# Reshaping a minibinder against peptidyl-tRNA hydrolase

The target is peptidyl-tRNA hydrolase: MKQAIVARADLGMGRGKLAAQVAHASLSAYEDTDSQTRKRWKGEGQKKVVLKANGESELFQLADKAERAGIPHAIIRDAGHTQLDPGTVTALAVGPADDESVDRVTGDLSLY

The starting binder is: MIIRVDLSERLGDDDDGYLEVRTPRDARRIRQAAERAERSGDLTELIVAIADVQIEIREEERRQ

In silico complex, binder last:
Amino acid sequence: MKQAIVARADLGMGRGKLAAQVAHASLSAYEDTDSQTRKRWKGEGQKKVVLKANGESELFQLADKAERAGIPHAIIRDAGHTQLDPGTVTALAVGPADDESVDRVTGDLSLY
Amino acid sequence: MIIRVDLSERLGDDDDGYLEVRTPRDARRIRQAAERAERSGDLTELIVAIADVQIEIREEERRQ
């Protein structure tokens, strides 16, 4: 099993703030996951992969794919504590789920 | 009970990115991962470390 964490690589956000936003996506998607799946993923070592995307539209397309596939996911928006406009989409997490299901959603995205 | 970890200062960024954790151990984990990210230029390990710590904290909160 794995979780894919997708970061916006095109934002002017500092690396520390980006890391925190992206990691928050991981937690939020984890909390959207049923308890049996959460336990299995944790027991298998909580594999995470970090990918990059080129914009907000791509994140919404991936989130829509995950929703249609019934895969846990979460979009993170900046709350206004960064140099970005409030509500800017900064990250998406997909999973935890089986590797094939996550790969169907994330497709050919590059590693971060 | 709440420890601030300054991520942007560690990475040399010109903003105010930080994280709050509950234990010195978790603060050390994040600070060490940030040091490695600064040296390597690769944020992946830092992101995973923050996510791991945040999940652990949330699970502890559910048990309390």

All structures here are computed, so every effect on binding is a prediction, not a measurement.

## The binder's acidic loop, second strand and third helix

What does D13E, in the binder's acidic loop, do to the starting design? Predicted affinity holds steady, so the start remains the incumbent. D13 lies against target G14 and R15, hydrogen-bonds to the backbone of R15 and G16, and forms a salt bridge with R15. The longer glutamate keeps the charge but finds no stable partner. The contacts do not explain why that costs so little.

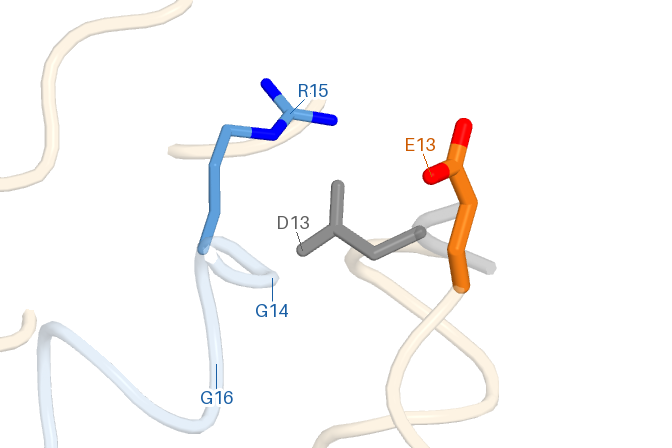
D13E, with the old side chain in gray, the new one in orange, and target G14, R15 and G16 in blue. In every panel, a dashed line is a polar contact in that particular model; the discussion ignores those that don't recur across predictions.

How does I50F fare in the binder's third helix? By the model, binding is about as likely as before, and isoleucine stays. I50 touches target A19 and A23, whereas phenylalanine touches only A19. Binder L7 gains contact with target A19 and A20 while binder L46 leaves A19, so the ring seems to redistribute packing without improving it.

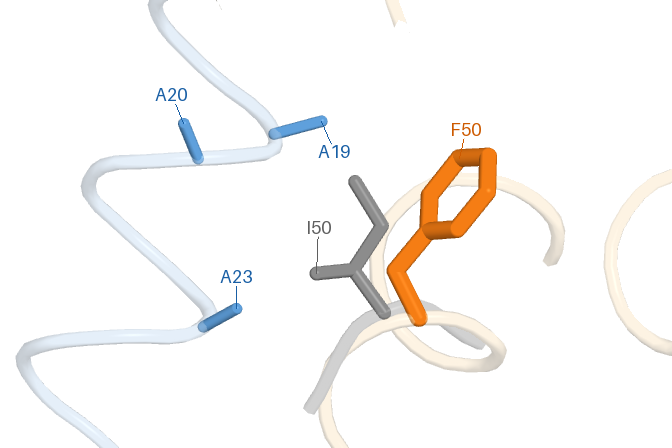
I50F beside target A19, A20 and A23.

What about Y18V, in the binder's second strand? Predicted affinity rises, and this variant becomes the incumbent. Neither side chain steadily touches the target. Elsewhere, binder L19 now meets target A20 and binder D15 packs against target G14, though binder D13 loses its hydrogen bond to target G16. Valine suits strands, so the benefit may come indirectly through the fold.

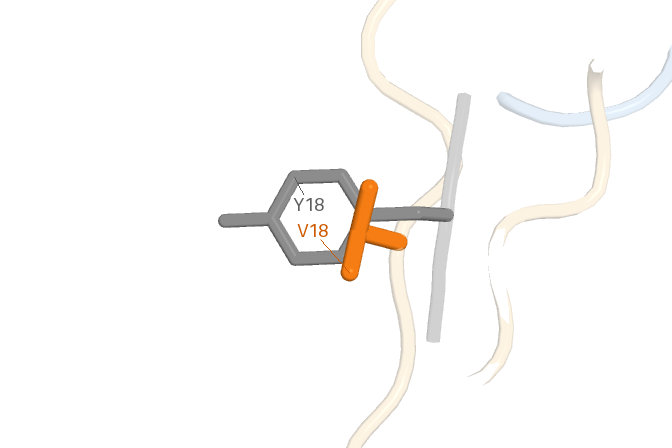
Y18V, with no target residue near enough to draw.

What follows from V48N in the third helix? The design is less likely to bind, by the model, and is set aside. The binder's valine rests against target K48, while asparagine hydrogen-bonds to it. Binder D15 also loses its packing with target G14 and K17, and binder L43 with target Y112, so the cost may lie in these wider shifts.

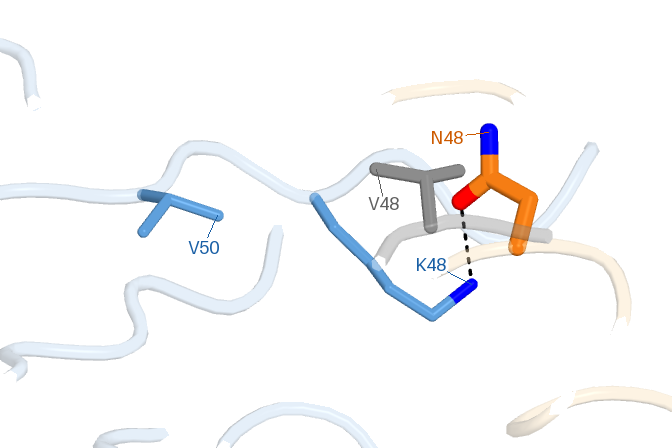
V48N beside target K48 and V50.

And D13E+V53I, spanning the loop and third helix? Predicted affinity is about level, leaving the incumbent in place. Binder E13 keeps contact with target G14 and the backbone of R15 but lacks the salt bridge. Binder position 53 has no steady target partner with either side chain.

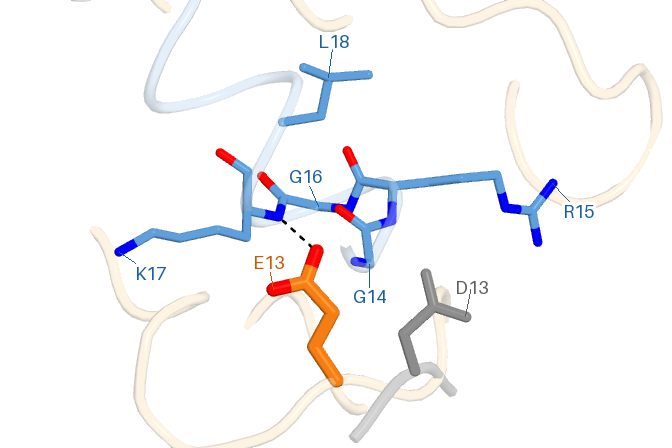
D13E beside the target stretch from G14 to L18.

## Around target L27, Y30 and E31

What happens with D15L+I55E+R58K? Predicted affinity falls sharply, and none of these substitutions is kept. In the incumbent, binder D15 touches target G14 and K17, binder I55 sits among target L27, Y30 and W41, and binder R58 pairs with target E31. The variant cannot be placed reliably on the target. Putting a charge into that hydrophobic patch is a plausible cause, but this round does not isolate it.

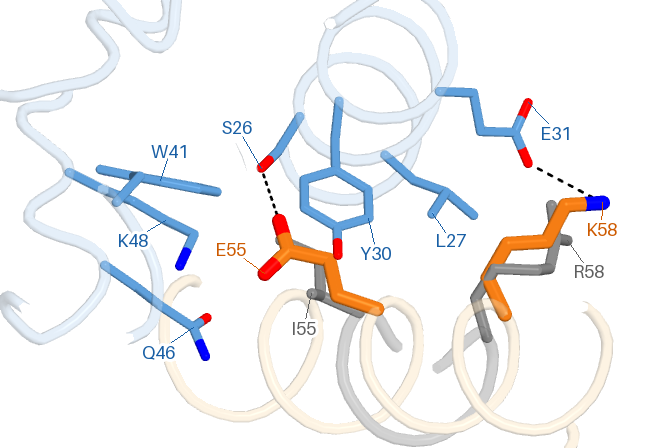
I55E and R58K, with target residues including L27, Y30, E31 and W41.

What does E56P do in the third helix? The model makes binding far less likely, so glutamate stays. Binder E56 forms a salt bridge with target K42; with proline, no dependable binding arrangement emerges. Proline lacks the backbone amide hydrogen that a helix needs, so it probably distorts the helix carrying most of the interface.

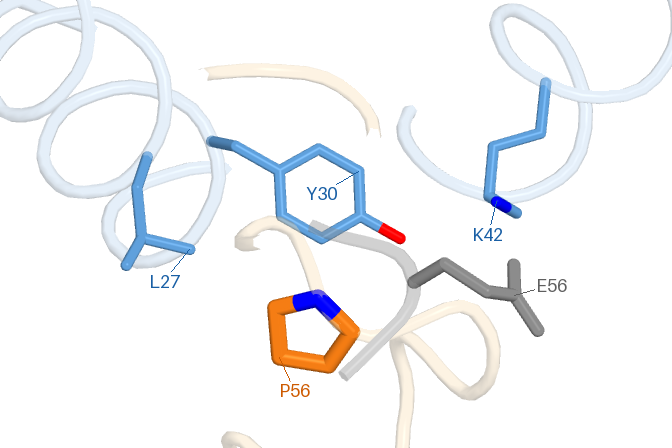
E56P laid onto the earlier design's pose, near target L27, Y30 and K42.

How does D15N+L43G+R58K compare? Predicted affinity falls steeply, and the incumbent stands. Binder K58 preserves arginine's contacts with target L27 and E31, salt bridge included. However, binder N15 lets go of target G14 and K17, and binder G43 of target R15 and Y112. Target R15 also loses its hydrogen bond with binder L11 and its salt bridge with binder D13. Suspicion therefore falls on D15N and L43G, though neither is tested alone.

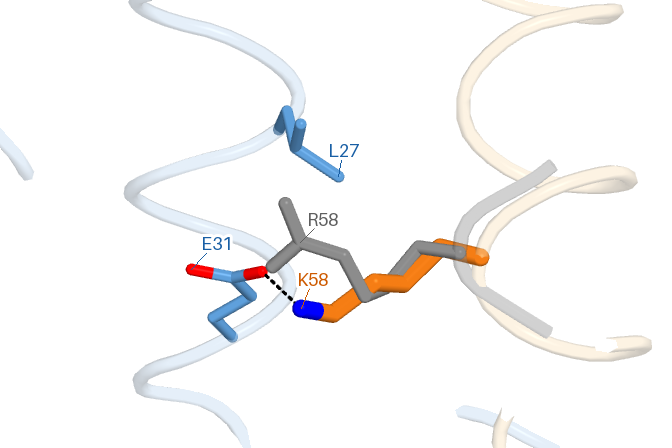
R58K beside target L27 and E31.

What of R58D on its own? Predicted affinity falls, and arginine is retained. Aspartate still touches target L27, but places a negative charge near target E31, turning attraction into likely repulsion. The salt bridge from binder E56 to target K42 disappears too.

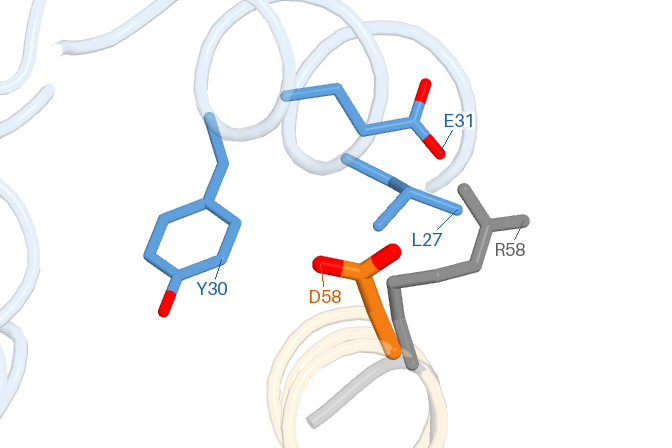
R58D beside target L27, Y30 and E31.

## The target helix from R15 to L27

Where does L19V+Q54L lead? Predicted affinity rises, and both substitutions pass into a new incumbent. On the binder's strand, V19 only grazes target A20, where leucine packed. On its third helix, Q54 merely brushes target A23, H24 and L27, whereas leucine settles against them. Better hydrophobic packing is a reasonable explanation, although the pair must share the credit. The gain comes despite loss of the bridge between binder E56 and target K42.

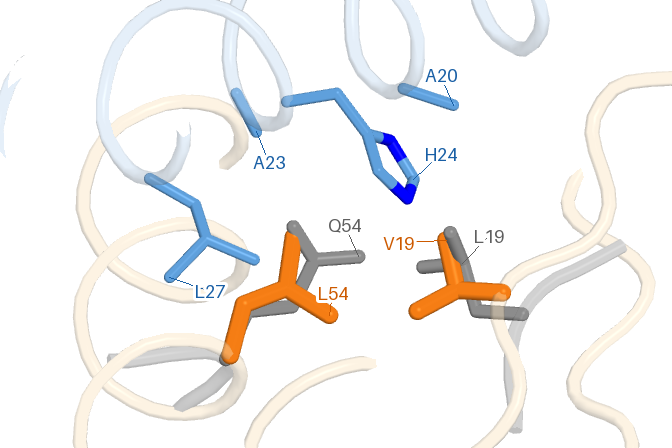
Q54L and L19V with target A20, A23, H24 and L27.

What comes of E38S, in the binder's second helix? Modelled affinity hardly moves, and the substitution is dropped. Glutamate has no lasting target contact and serine only skims target R15, which suggests a peripheral position.

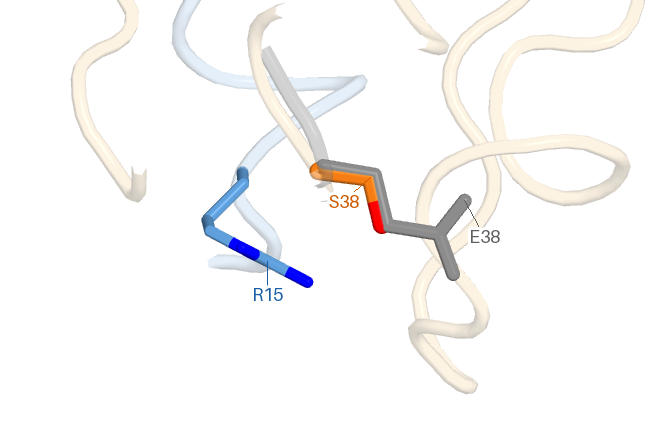
E38S near target R15.

How about R10Y+D13E+V48N? This design is more likely to bind, by the model, and becomes the incumbent. Binder position 10, in the first helix, has no steady target contact before or after. Binder E13 keeps the salt bridge and backbone hydrogen bond to target R15, though not the bond to G16. Binder N48 trades packing for a hydrogen bond to target K48, and binder D52 gains one to target Q46, while packing with target V50 and Y112 is lost. Earlier, D13E alone was neutral and V48N unfavorable, so R10Y, the combination or the changed background may account for the difference.

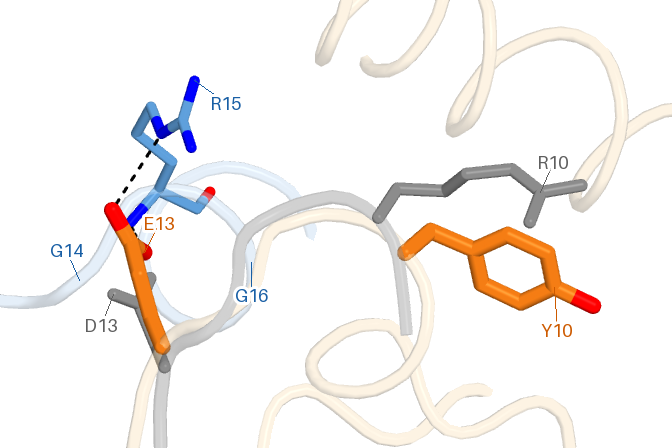
D13E and R10Y with target G14, R15 and G16.

## The faces of the binder's helices

What is the effect of E38R+E45G+A49V? Predicted affinity is essentially unchanged, as is the incumbent. Binder position 38 gives up a faint touch on target R15, and binder positions 45 and 49 engage the target neither before nor after. That may be why even a charge reversal and a helical glycine are tolerated.

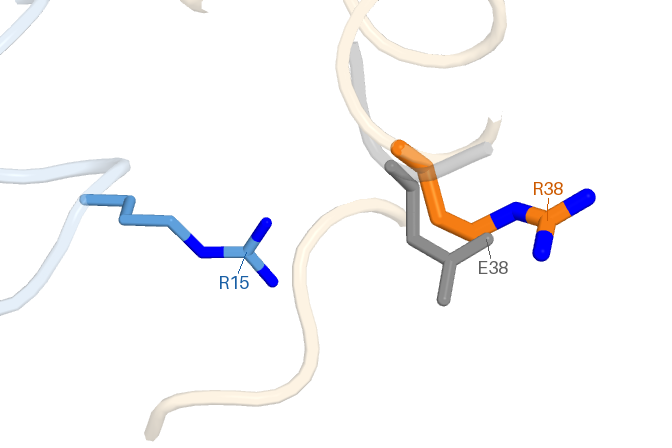
E38R near target R15.

And E9A, in the first helix? The model finds binding about equally likely, so E9 stays. Neither side chain holds a target contact. Binder E13 loses its hydrogen bond to the backbone of target R15, at no evident cost.

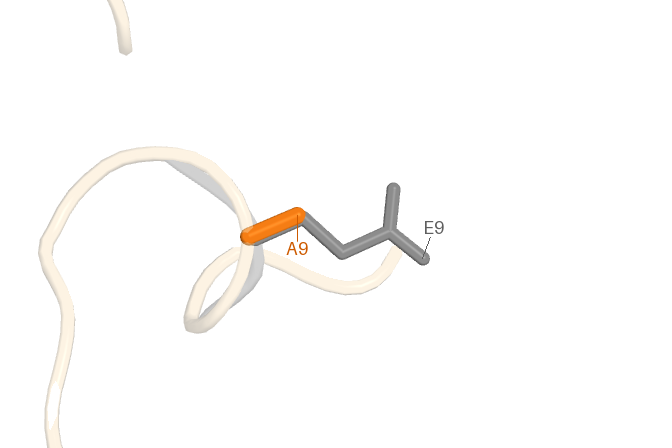
E9A, with no target residue close enough to show.

What does D15S+L54K+I55V bring? A large fall in predicted affinity, and it is discarded. Binder D15 hydrogen-bonds to the backbone of target G14 and K17, whereas serine just grazes G16. Binder K54 touches target A23 and L27 in place of A23 and H24, bringing charge to a nonpolar surface. Binder V55 keeps target Y30 and meets K42 but loses L27 and W41. Any of these changes could contribute.

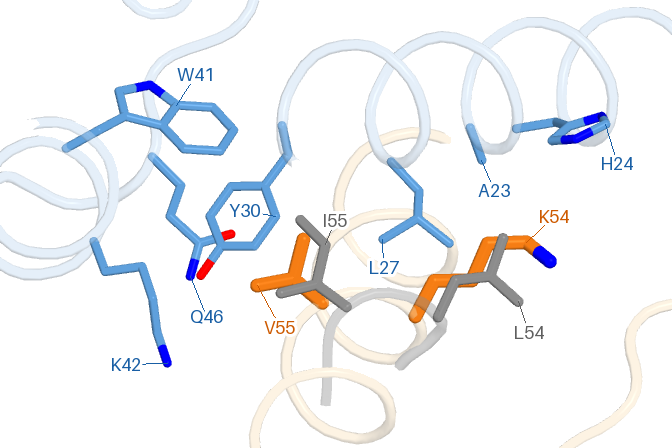
I55V and L54K, with target residues including A23, H24, L27, Y30 and W41.

What does A49V do alone? Predicted affinity stays level, and the incumbent is kept. Neither alanine nor valine makes steady contact with the target, consistent with the earlier round containing this substitution. Again binder E13 loses its hydrogen bond to target R15's backbone without apparent penalty.

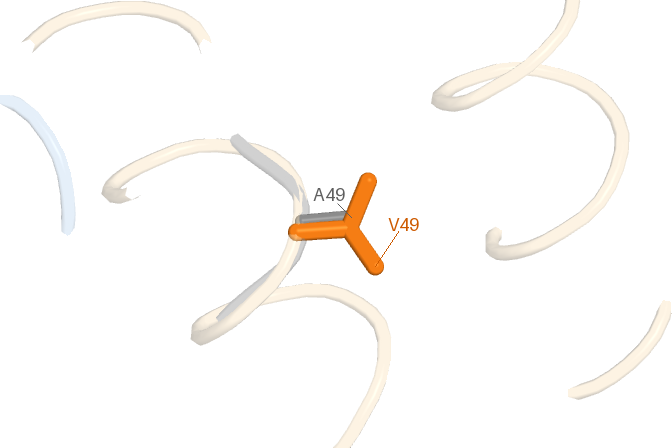
A49V, with no target residue within drawing range.

How does I50A+L54G turn out? The design is far less likely to bind, by the model, and is not adopted. Binder I50 and L54 together cover target A19, A23 and H24; their small replacements scarcely reach A23 and L27. Target K48 also loses binder A51 and its salt bridge with binder D52. Lost hydrophobic surface probably matters, and glycine may loosen the helix as well.

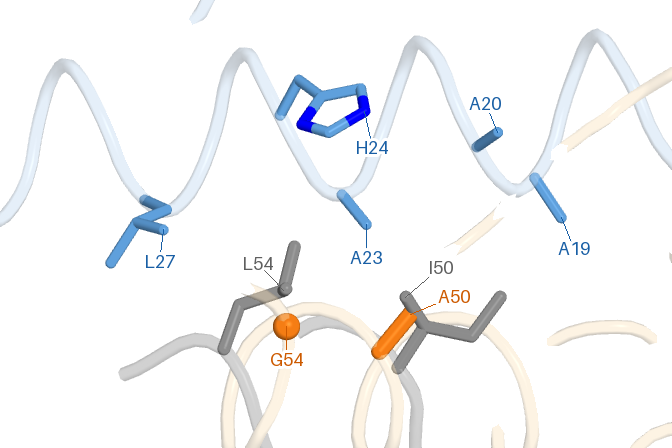
L54G and I50A with target A19, A20, A23, H24 and L27.

What results from L11A+I55V? Predicted affinity falls a long way, so the incumbent remains. Binder L11 packs against target R15 and makes a backbone hydrogen bond to it, whereas alanine only brushes target G16. Binder E13 loses its hold on R15 too. Binder V55 again leaves target L27 and W41. Both rounds containing I55V fare badly, which is suggestive, but neither isolates it.

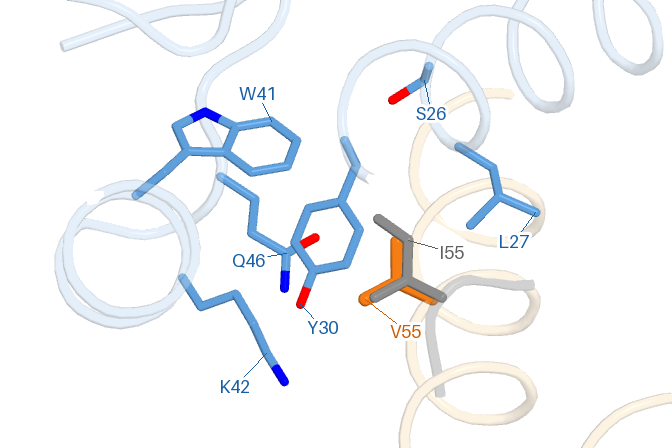
I55V, with target residues including L27, Y30, W41 and K42.

## The whole interface

The best design comes from round 12 and carries R10Y+D13E+Y18V+L19V+V48N+Q54L. Its predicted affinity is far above the start's, and its interface is modelled with confidence.

Its sequence is: MIIRVDLSEYLGEDDDGVVEVRTPRDARRIRQAAERAERSGDLTELINAIADVLIEIREEERRQ

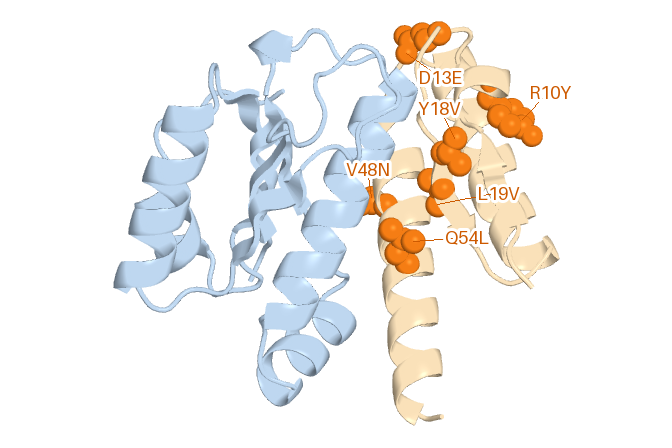
The final complex, with the target in pale blue, the binder in pale orange, and side chains that differ from the start as orange spheres.

What, then, does this target want? The predictions favor an unbroken binder helix with sizeable hydrophobic side chains: L46, I47, I50 and L54 over target A19, V22, A23 and H24, and I55 against target L27, Y30 and W41. Polar partners flank that stripe, with a positive charge at binder position 58 facing target E31, and binder D52 meeting target K48 and Q46.

Around target G14 to K17, they favor keeping binder L11 and L43 against R15, along with an acidic loop that has aspartate or glutamate at position 13 and aspartate at 15. Away from the contact surface, valine is preferred to tyrosine at binder position 18, while the value of binder N48 appears to depend on its company.

The predictions disfavor proline at binder position 56 and a negative charge at 58. Judging only from combined substitutions, they also argue against charging positions 54 and 55, replacing D15, or shrinking the side chains at 11, 43, 50, 54 and 55.